An antibody Fv against an Actinomycetes helix-turn-helix protein

The binder covered a short helix and its flanking loops on a helix-turn-helix domain-containing protein from Actinomycetes, and reached across to a second helix. This surface offered serine and threonine hydroxyls at one end, a charged arginine in the middle, and aromatic and aliphatic side chains at the other end.

Target sequence: MDYLTTNEVAERYRTSPGTVRYWRHIGYGPKSVKAGRRVLYPAAEITKFDEQLAGQQTKGGGGRAA

Starting antibody: VH: QVQLVQSGAEVKKPGSSVKVSCKASGGTFKDYAIHWVRQAPGQGLEWMGGIIPIRGVTDYNQRFKGRVTITADESTSTAYMELSSLRSEDTAVYYCARPAQSFEDGLILAYWGQGTLVTVSS VL: DIVMTQTPLSLSVTPGQPASISCRSSQSLLDSDGRTYLHWYLQKPGQSPQLLIYFLSNRASGVPDRFSGSGSGTDFTLKISRVEAEDVGVYYCMQTRQAPFTFGQGTKLEIK

The predicted pose of the binder on its target:
């Protein structure tokens, strides 16, 4: 599978689809693409976002993410 | 436990600006939205906007667009809300609030600051 | 913007009696995911708001089971099965179906 739906992203991060739509609205979370009227999340973008989250958790209190 | 501690009360003149701080402790600052909600005396609650600190991503209620700037300083775990061109109608208690968990409760405001009274008077 | 309308705006209740607060939205808050993006907050006198109910019917941690939420896509009800003195305050419904997020006007609950 190369793409995830909004619901599938929500399940992955244990949140609501409404939260994922809000992320999209404000420019947070995995990047998405439009396929016609559908919003899809490429698996590569999910991987990038997961790596960003993991990097944050491994830095401890001194993290420099901004 | 997450605590949100806001700066103290302020008295301002019309036309000036105010900047309210909201310091988060007891949790991860950078992953959560920090929302700002105000309450005029004897009135209801009004969502002003929010920020996700790690990327500085903001969202504003259109009512306040052009007058509200929300920022965050990750090094001090502090979010700020600045309201410019103050009017008497901006007299209110200003709250910061955030979700309980990172992503699972992203739209649910489980923790609230103590509120900051801003009084705008001549 | 989604408009949230609460009724009544004020409610006076004898301790031990039930209370019911209605909230209506101008658009459906029910999403295709089966969730209803409607939450309830209580603001006790002199305090910050506190989360009471989220996603229509889920009680927040520490909220007594005498509080319950229910409703449809546009019509919502908060019920208190037996009002206690500590329940005094202003109750707000809030929608997070779409930005800007909006609250109802509030319902003030008082003890007779």
């Amino acid at each position: 599978m190369d793409y995830l739906t909004t619901n599938e992203v929500a399940e992955r991060y244990r949140t609501s689809p409404g939260t994922v739509r809000y992320w999209r609205h404000i420019g947070y979370g995995p990047k998405s693409v439009k396929a016609g009227r559908r919003v899809l999340y490429p698996a590569a973008e999910i991987t990038k976002f997961d790596e960003q989250l993991a990097g944050q958790q491994t830095k401890g209190g001194g993290g420099r993410a901004a | 436990q997450v605590q949100l501690v806001q700066s103290g009360a302020e008295v301002k003149k019309p036309g000036s600006s105010v900047k309210v701080s909201c310091k988060a402790s007891g949790g991860t600052f950078k992953d959560y939205a920090i929302h700002w909600v105000r309450q005029a005396p004897g009135q209801g609650l009004e969502w002003m906007g929010g920020i996700i600190p790690i990327r500085g991503v903001t969202d504003y209620n259109q009512r306040f667009k052009g007058r509200v700037t929300i920022t965050a300083d990750e090094s001090t775990s502090t979010a700020y809300m600045e309201l410019s061109s103050l009017r008497s109608e901006d007299t209110a208690v200003y709250y910061c609030a955030r979700p309980a968990q990172s992503f699972e409760d992203g739209l649910i405001l489980a923790y609230w600051g103590q509120g900051t009274l801003v009084t705008v008077s001549s | 913007d989604i408009v949230m309308t609460q009724t009544p705006l004020s409610l006076s209740v004898t301790p031990g009696q039930p209370a019911s607060i209605s909230c209506r939205s101008s658009q459906s808050l029910l999403d295709s995911d089966g969730r209803t993006y409607l939450h309830w907050y209580l603001q006790k006198p002199g305090q910050s708001p506190q989360l009471l109910i989220y996603f229509l019917s889920n009680r927040a941690s520490g909220v007594p089971d005498r509080f319950s939420g229910s409703g449809s896509g546009t019509d919502f009800t908060l019920k208190i099965s037996r009002v206690e003195a500590e329940d005094v305050g202003v109750y707000y419904c809030m929608q997070t179906r779409q930005a800007p997020f909006t609250f109802g006007q509030g319902t003030k609950l008082e003890i007779k």

Binder residues carry HC for the heavy chain or LC for the light chain, and unprefixed residues belong to the target. Numbering is sequential along each chain. All structures and binding outcomes here were estimated by computation, and none was measured.

At the start, HC loop H2 lay over Y22, H25, I26 and Y28 and extended to Q56. HC loop H3 covered residues from T15 to W23, while LC loops L1 and L3 lined the stretch from S16 to H25. Each trial made one or more swaps in the parent, the best design up to that point.

1. The first trial, HC V57I/F103S/G106D, ranked lower than the starting design. In the parent, HC V57 had rested against I26, HC F103 had packed against T15 and W23, and HC G106 had only grazed T15 and T19. The variant could not be placed reliably. Loss of the aromatic packing was a plausible cost, but the three swaps could not be separated.

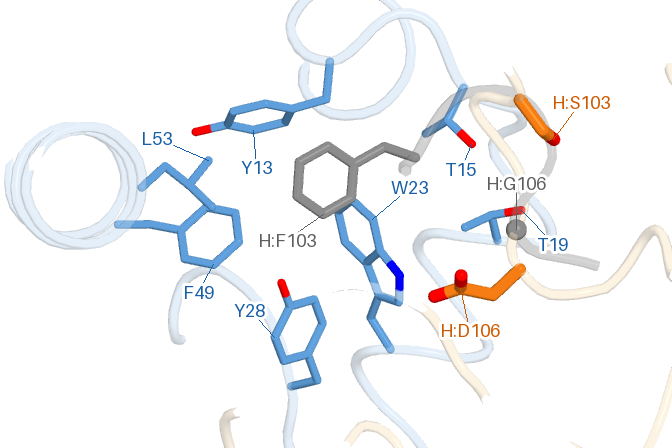
HC G106D/F103S laid onto the parent's pose near T15, T19 and W23, with old side chains gray, new ones orange and target residues blue. Each close-up shows one of several predicted models, with close polar atoms joined by dashes; the discussion ignores those that don't recur across predictions.

2. With HC I54E/F103D and LC D33Y, predicted binding was reduced. HC I54 had packed against Q56, HC F103 against T15 and W23, and LC D33 against P17. No dependable pose emerged. Two carboxylates replaced nonpolar side chains and may have been costly to bury, though the bulkier tyrosine could also have contributed.

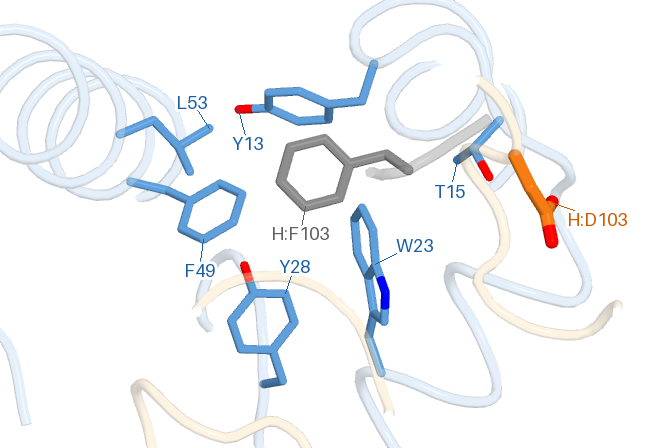
HC F103D overlaid on the parent's pose, with Y13, T15 and W23.

3. HC R55L/L107V was predicted to bind worse. HC R55 had only brushed the target, including Y28 and Q52, whereas HC L107 had sat against G18, T19 and Y22 on the short helix. Valine might have been too short to reach that patch, but the new contacts were uncertain and neither swap was tested alone.

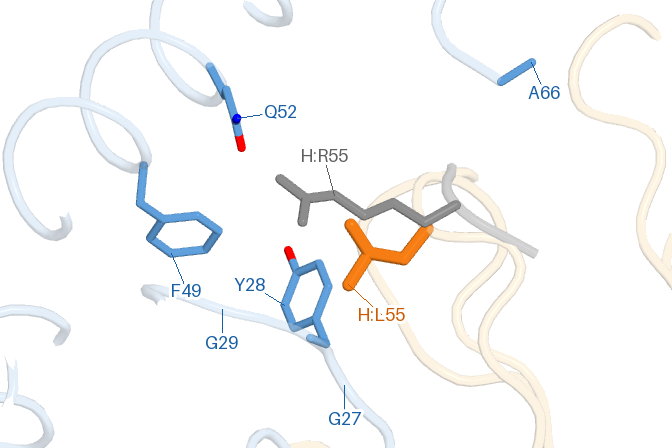
HC R55L placed on the parent's pose beside Y28, G29 and Q52.

4. Pairing HC L107I with LC Y37S made binding less likely, by the model. Both original residues had covered G18, and LC Y37 had also touched S16 and hydrogen-bonded to the G18 backbone. A glycine leaves room for a large side chain to approach the helix backbone, which serine probably could not reach. The variant's pose was too uncertain to confirm this.

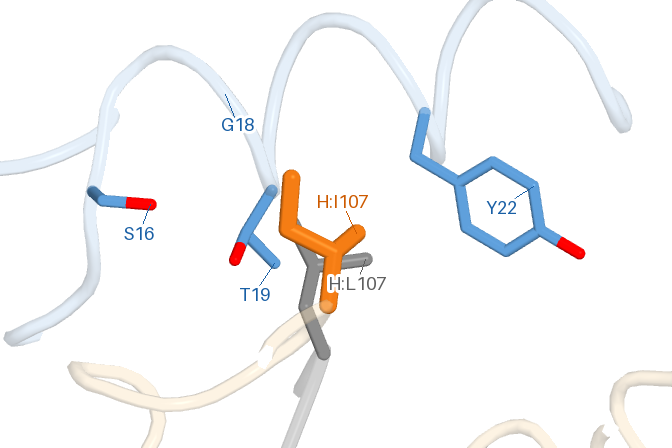
HC L107I with S16, G18, T19 and Y22.

5. HC A33I with LC R35I improved predicted binding, and the variant became the parent. HC A33 had made no steady contact, but HC I33 reached Y22. LC R35 had leaned on S16, while LC I35 only grazed P17. Around R21, LC D31 gained packing, LC D33 a salt bridge and LC Y37 a hydrogen bond, and the like charge of LC R97 was no longer close. Better cover of Y22, a less positive environment for R21, or both could have accounted for the gain.

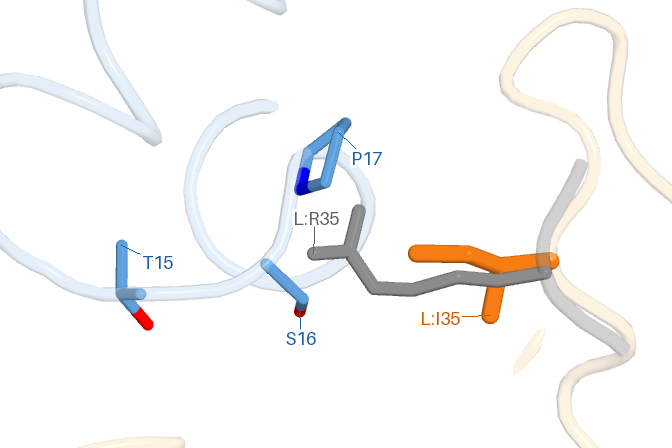
LC R35I beside T15, S16 and P17.

6. HC T28H/V57I with LC Y37N ranked lower than the new parent. HC T28 had lacked a steady contact, HC V57 had covered I26 and Y28, and LC Y37 had hydrogen-bonded to both the G18 backbone and R21. Although the complex was not confidently modelled, asparagine seemed unlikely to span those two partners as tyrosine had.

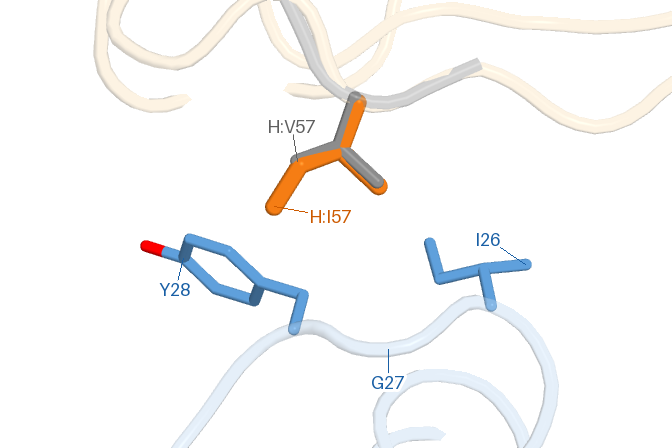
HC V57I superimposed on the parent's pose near I26, G27 and Y28.

7. For HC D105N with LC Y37T, predicted binding was sharply reduced. HC D105 had hydrogen-bonded to S16 and T19 at the start of the helix, where exposed backbone NH groups often suit a negative charge. The swaps removed that charge and the tyrosine over G18 together, and no reliable pose remained. All three smaller replacements for LC Y37 had now ranked lower, though always alongside other swaps.

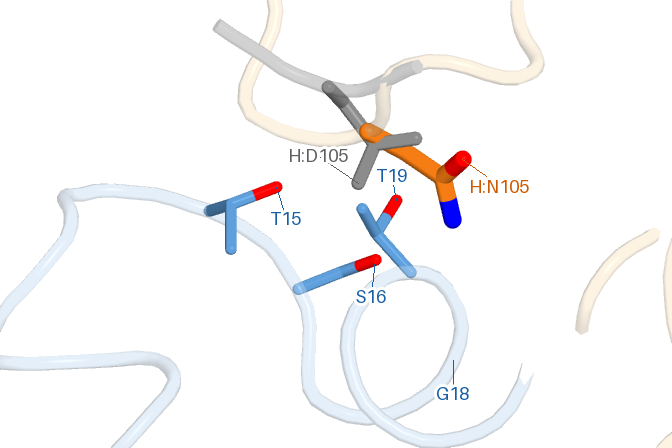
HC D105N laid onto the parent's pose among T15, S16, G18 and T19.

8. The single swap HC L107Y was predicted to bind far worse. The leucine had fitted against T19 and Y22, near the centre of the interface. The variant had no trustworthy placement, but a reasonable inference was that this space could not take a longer, rigid ring with a polar tip.

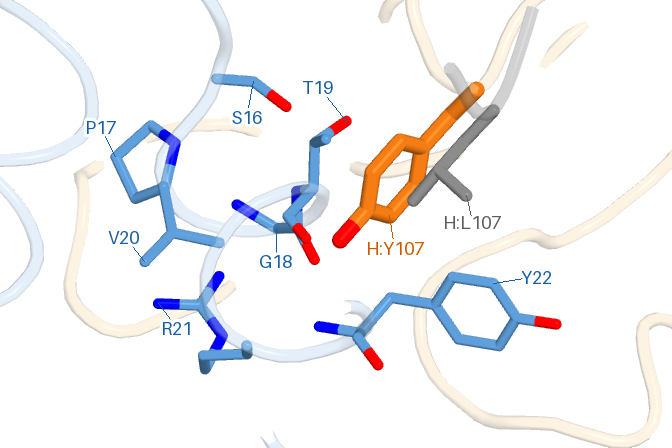
HC L107Y on the parent's pose, alongside the target from S16 to Y22.

9. LC A99E ranked far lower. The alanine's methyl group had packed against Y22, and the glutamate's contacts could not be established. It probably brought too much bulk and an unpaired charge to a close, nonpolar contact.

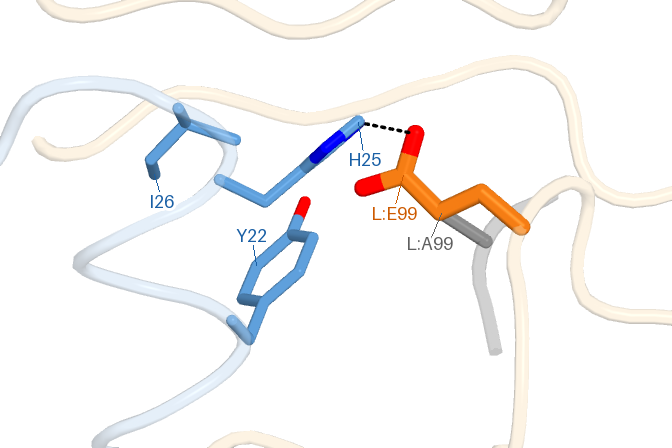
LC A99E near Y22, H25 and I26.

10. HC K30S/Y32R/G106D was far more likely to bind, by the model, and was carried forward. HC D106 kept the glycine's backbone hydrogen bond to T19 and added packing on T19, a hydrogen bond to W23 and a salt bridge with R64. Where HC Y32 had made no steady contact, HC R32 met R64 despite their like charges. HC S30 gave up the lysine's faint contacts with Q56 and Q57. The aspartate's contacts plausibly outweighed two hydrogen bonds and some packing lost elsewhere in H3, but it was not isolated here. The same swap had accompanied a lower rank in trial 1, with different partners.

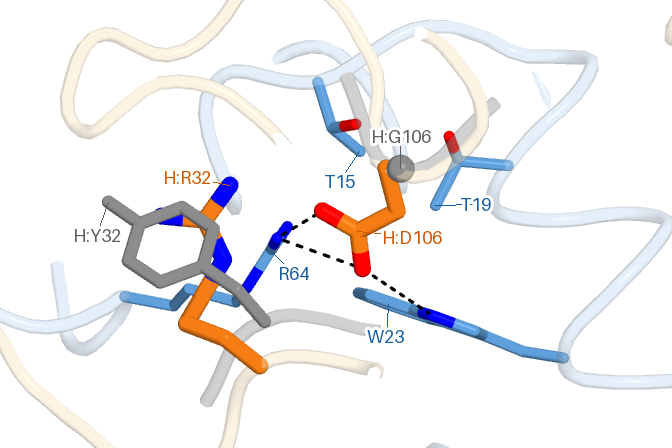
HC G106D/Y32R with T15, T19, W23 and R64.

11. HC D105Q reduced predicted binding. The aspartate had hydrogen-bonded to S16 and T19. Glutamine engaged T15 and S16 but lost T19, and HC D106 also lost its backbone bond to that threonine. Added packing by HC L107 and LC F55 did not make up the difference, suggesting that the short acid and the hydrogen bonds around T19 mattered more.

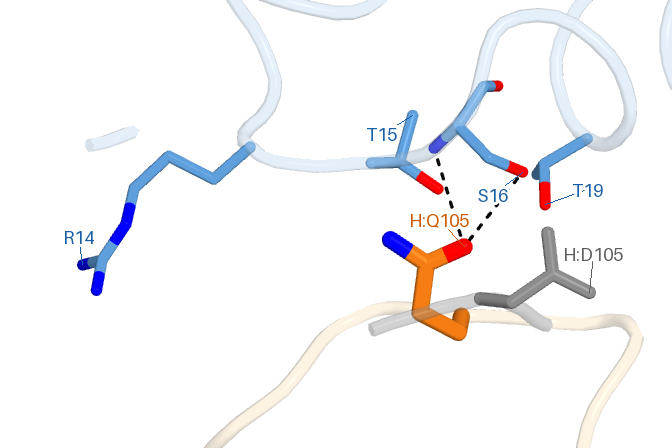
HC D105Q beside R14, T15, S16 and T19.

12. HC F103R ranked higher and became the next parent. By this stage the phenylalanine had only skimmed R14, and the arginine made no steady contact, so direct interactions did not explain the gain. The HC E104 backbone regained its bond to T15, and HC D105 gained bonds to T15 and the S16 backbone, while some packing on S16 and Y22 was lost. A side chain more comfortable in water may have let the loop settle better.

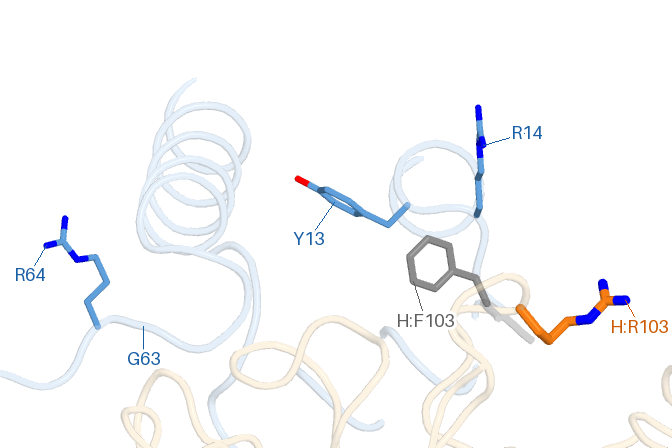
HC F103R with Y13, R14, G63 and R64.

13. With HC D106N, the antibody was predicted to bind much worse. Asparagine still packed against T19, but the hydrogen bonds to T19 and W23 disappeared and the pose shifted. Because the two side chains are almost the same size, this lone swap pointed to the carboxylate, a stronger acceptor for the tryptophan NH, as an anchor for the loop.

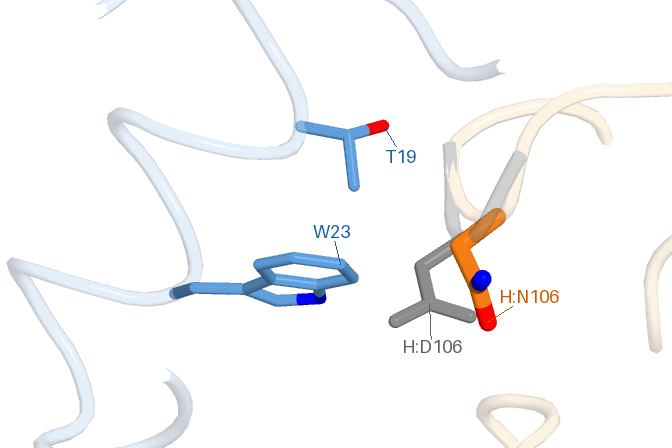
HC D106N next to T19 and W23.

14. HC I52M/D59M made binding much less likely, by the model. HC I52 had covered I26 and Y28, while HC D59 had hydrogen-bonded to Y22 and packed against Y22 and I26. The variant found no convincing pose. Methionine is more flexible than isoleucine and a poor substitute for a carboxylate in a hydrogen bond, so either swap might have been responsible.

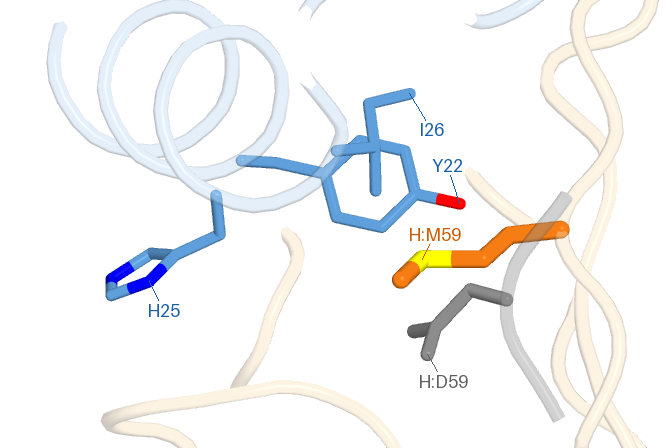
HC D59M with Y22, H25 and I26.

15. HC S30R/I33D ranked far below the parent, in which HC S30 had come to rest against Q56 and HC I33 lay on Y22. The new contacts could not be determined. Putting a charge in place of the nonpolar contact with Y22 was a likely penalty, and arginine may also have crowded Q56.

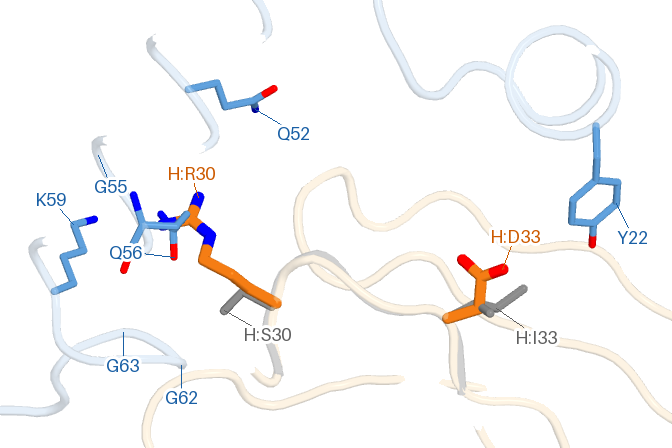
HC S30R/I33D overlaid on the parent's pose near Y22, Q52 and Q56.

16. HC T28G left predicted binding essentially unchanged, and the parent was kept. Threonine had grazed G61, and glycine grazed G62. This position at the rim, facing the target's glycine-rich tail, appeared to contribute little.

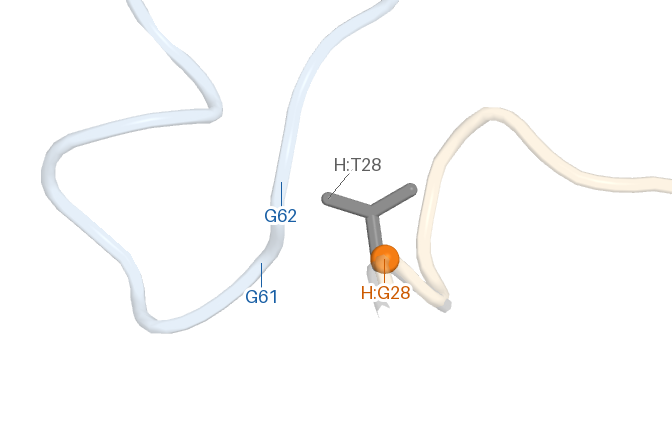
HC T28G beside G61 and G62.

17. HC I54E, this time alone, was predicted to bind worse. Isoleucine had packed against Q56. Glutamate touched both Q52 and Q56 and formed hydrogen bonds to Y28 and Q52. Those bonds to neutral partners may not have repaid the cost of stripping water from a charged group.

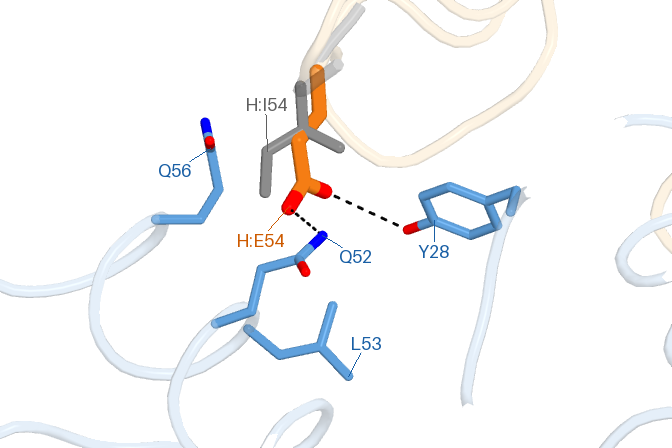
HC I54E among Y28, Q52, L53 and Q56.

The best design was that of trial 12, which carried HC K30S/Y32R/A33I/F103R/G106D and LC R35I. It ranked far higher than the start, and its interface was predicted with moderate confidence.

Final antibody: VH: QVQLVQSGAEVKKPGSSVKVSCKASGGTFSDRIIHWVRQAPGQGLEWMGGIIPIRGVTDYNQRFKGRVTITADESTSTAYMELSSLRSEDTAVYYCARPAQSREDDLILAYWGQGTLVTVSS VL: DIVMTQTPLSLSVTPGQPASISCRSSQSLLDSDGITYLHWYLQKPGQSPQLLIYFLSNRASGVPDRFSGSGSGTDFTLKISRVEAEDVGVYYCMQTRQAPFTFGQGTKLEIK

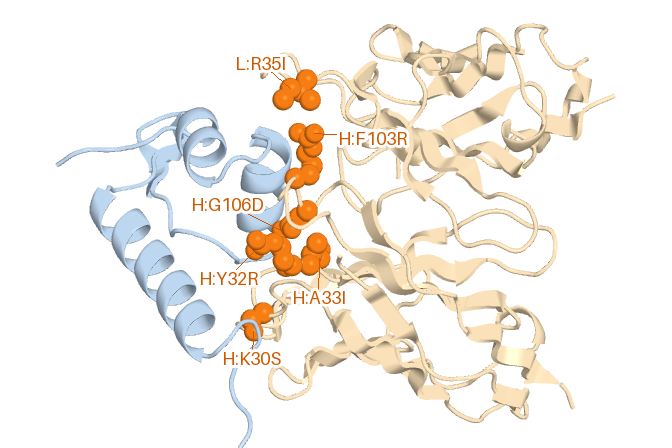
The whole final complex, with the target pale blue, the binder pale orange and side chains that differ from the start shown as orange spheres.

Against this target, the predictions favored short acidic side chains at the polar end of the site: HC D105 for T15, S16 and T19, and HC D106 for T19 and W23. Single swaps supported both. Around Y22, they favored closely fitted nonpolar residues at HC L107 and LC A99 and, on evidence from combined swaps, HC I33, with LC F101 adding packing and HC D59 a hydrogen bond. In the best design, aliphatic HC I52 and HC V57 covered I26 and Y28, and HC I54 met Q56. The acids LC D31 and LC D33 paired with R21, and LC Y37 linked that arginine to the G18 backbone.

The predictions argued against amides in place of the two H3 aspartates, a tyrosine at HC 107, and acids at the packing positions HC 54, LC 99 and probably HC 33. Less directly, they also discouraged shrinking LC Y37. Overall, they favored carboxylates where the target offered an arginine or clustered hydrogen-bond donors, and snug hydrocarbon over most of the remaining surface.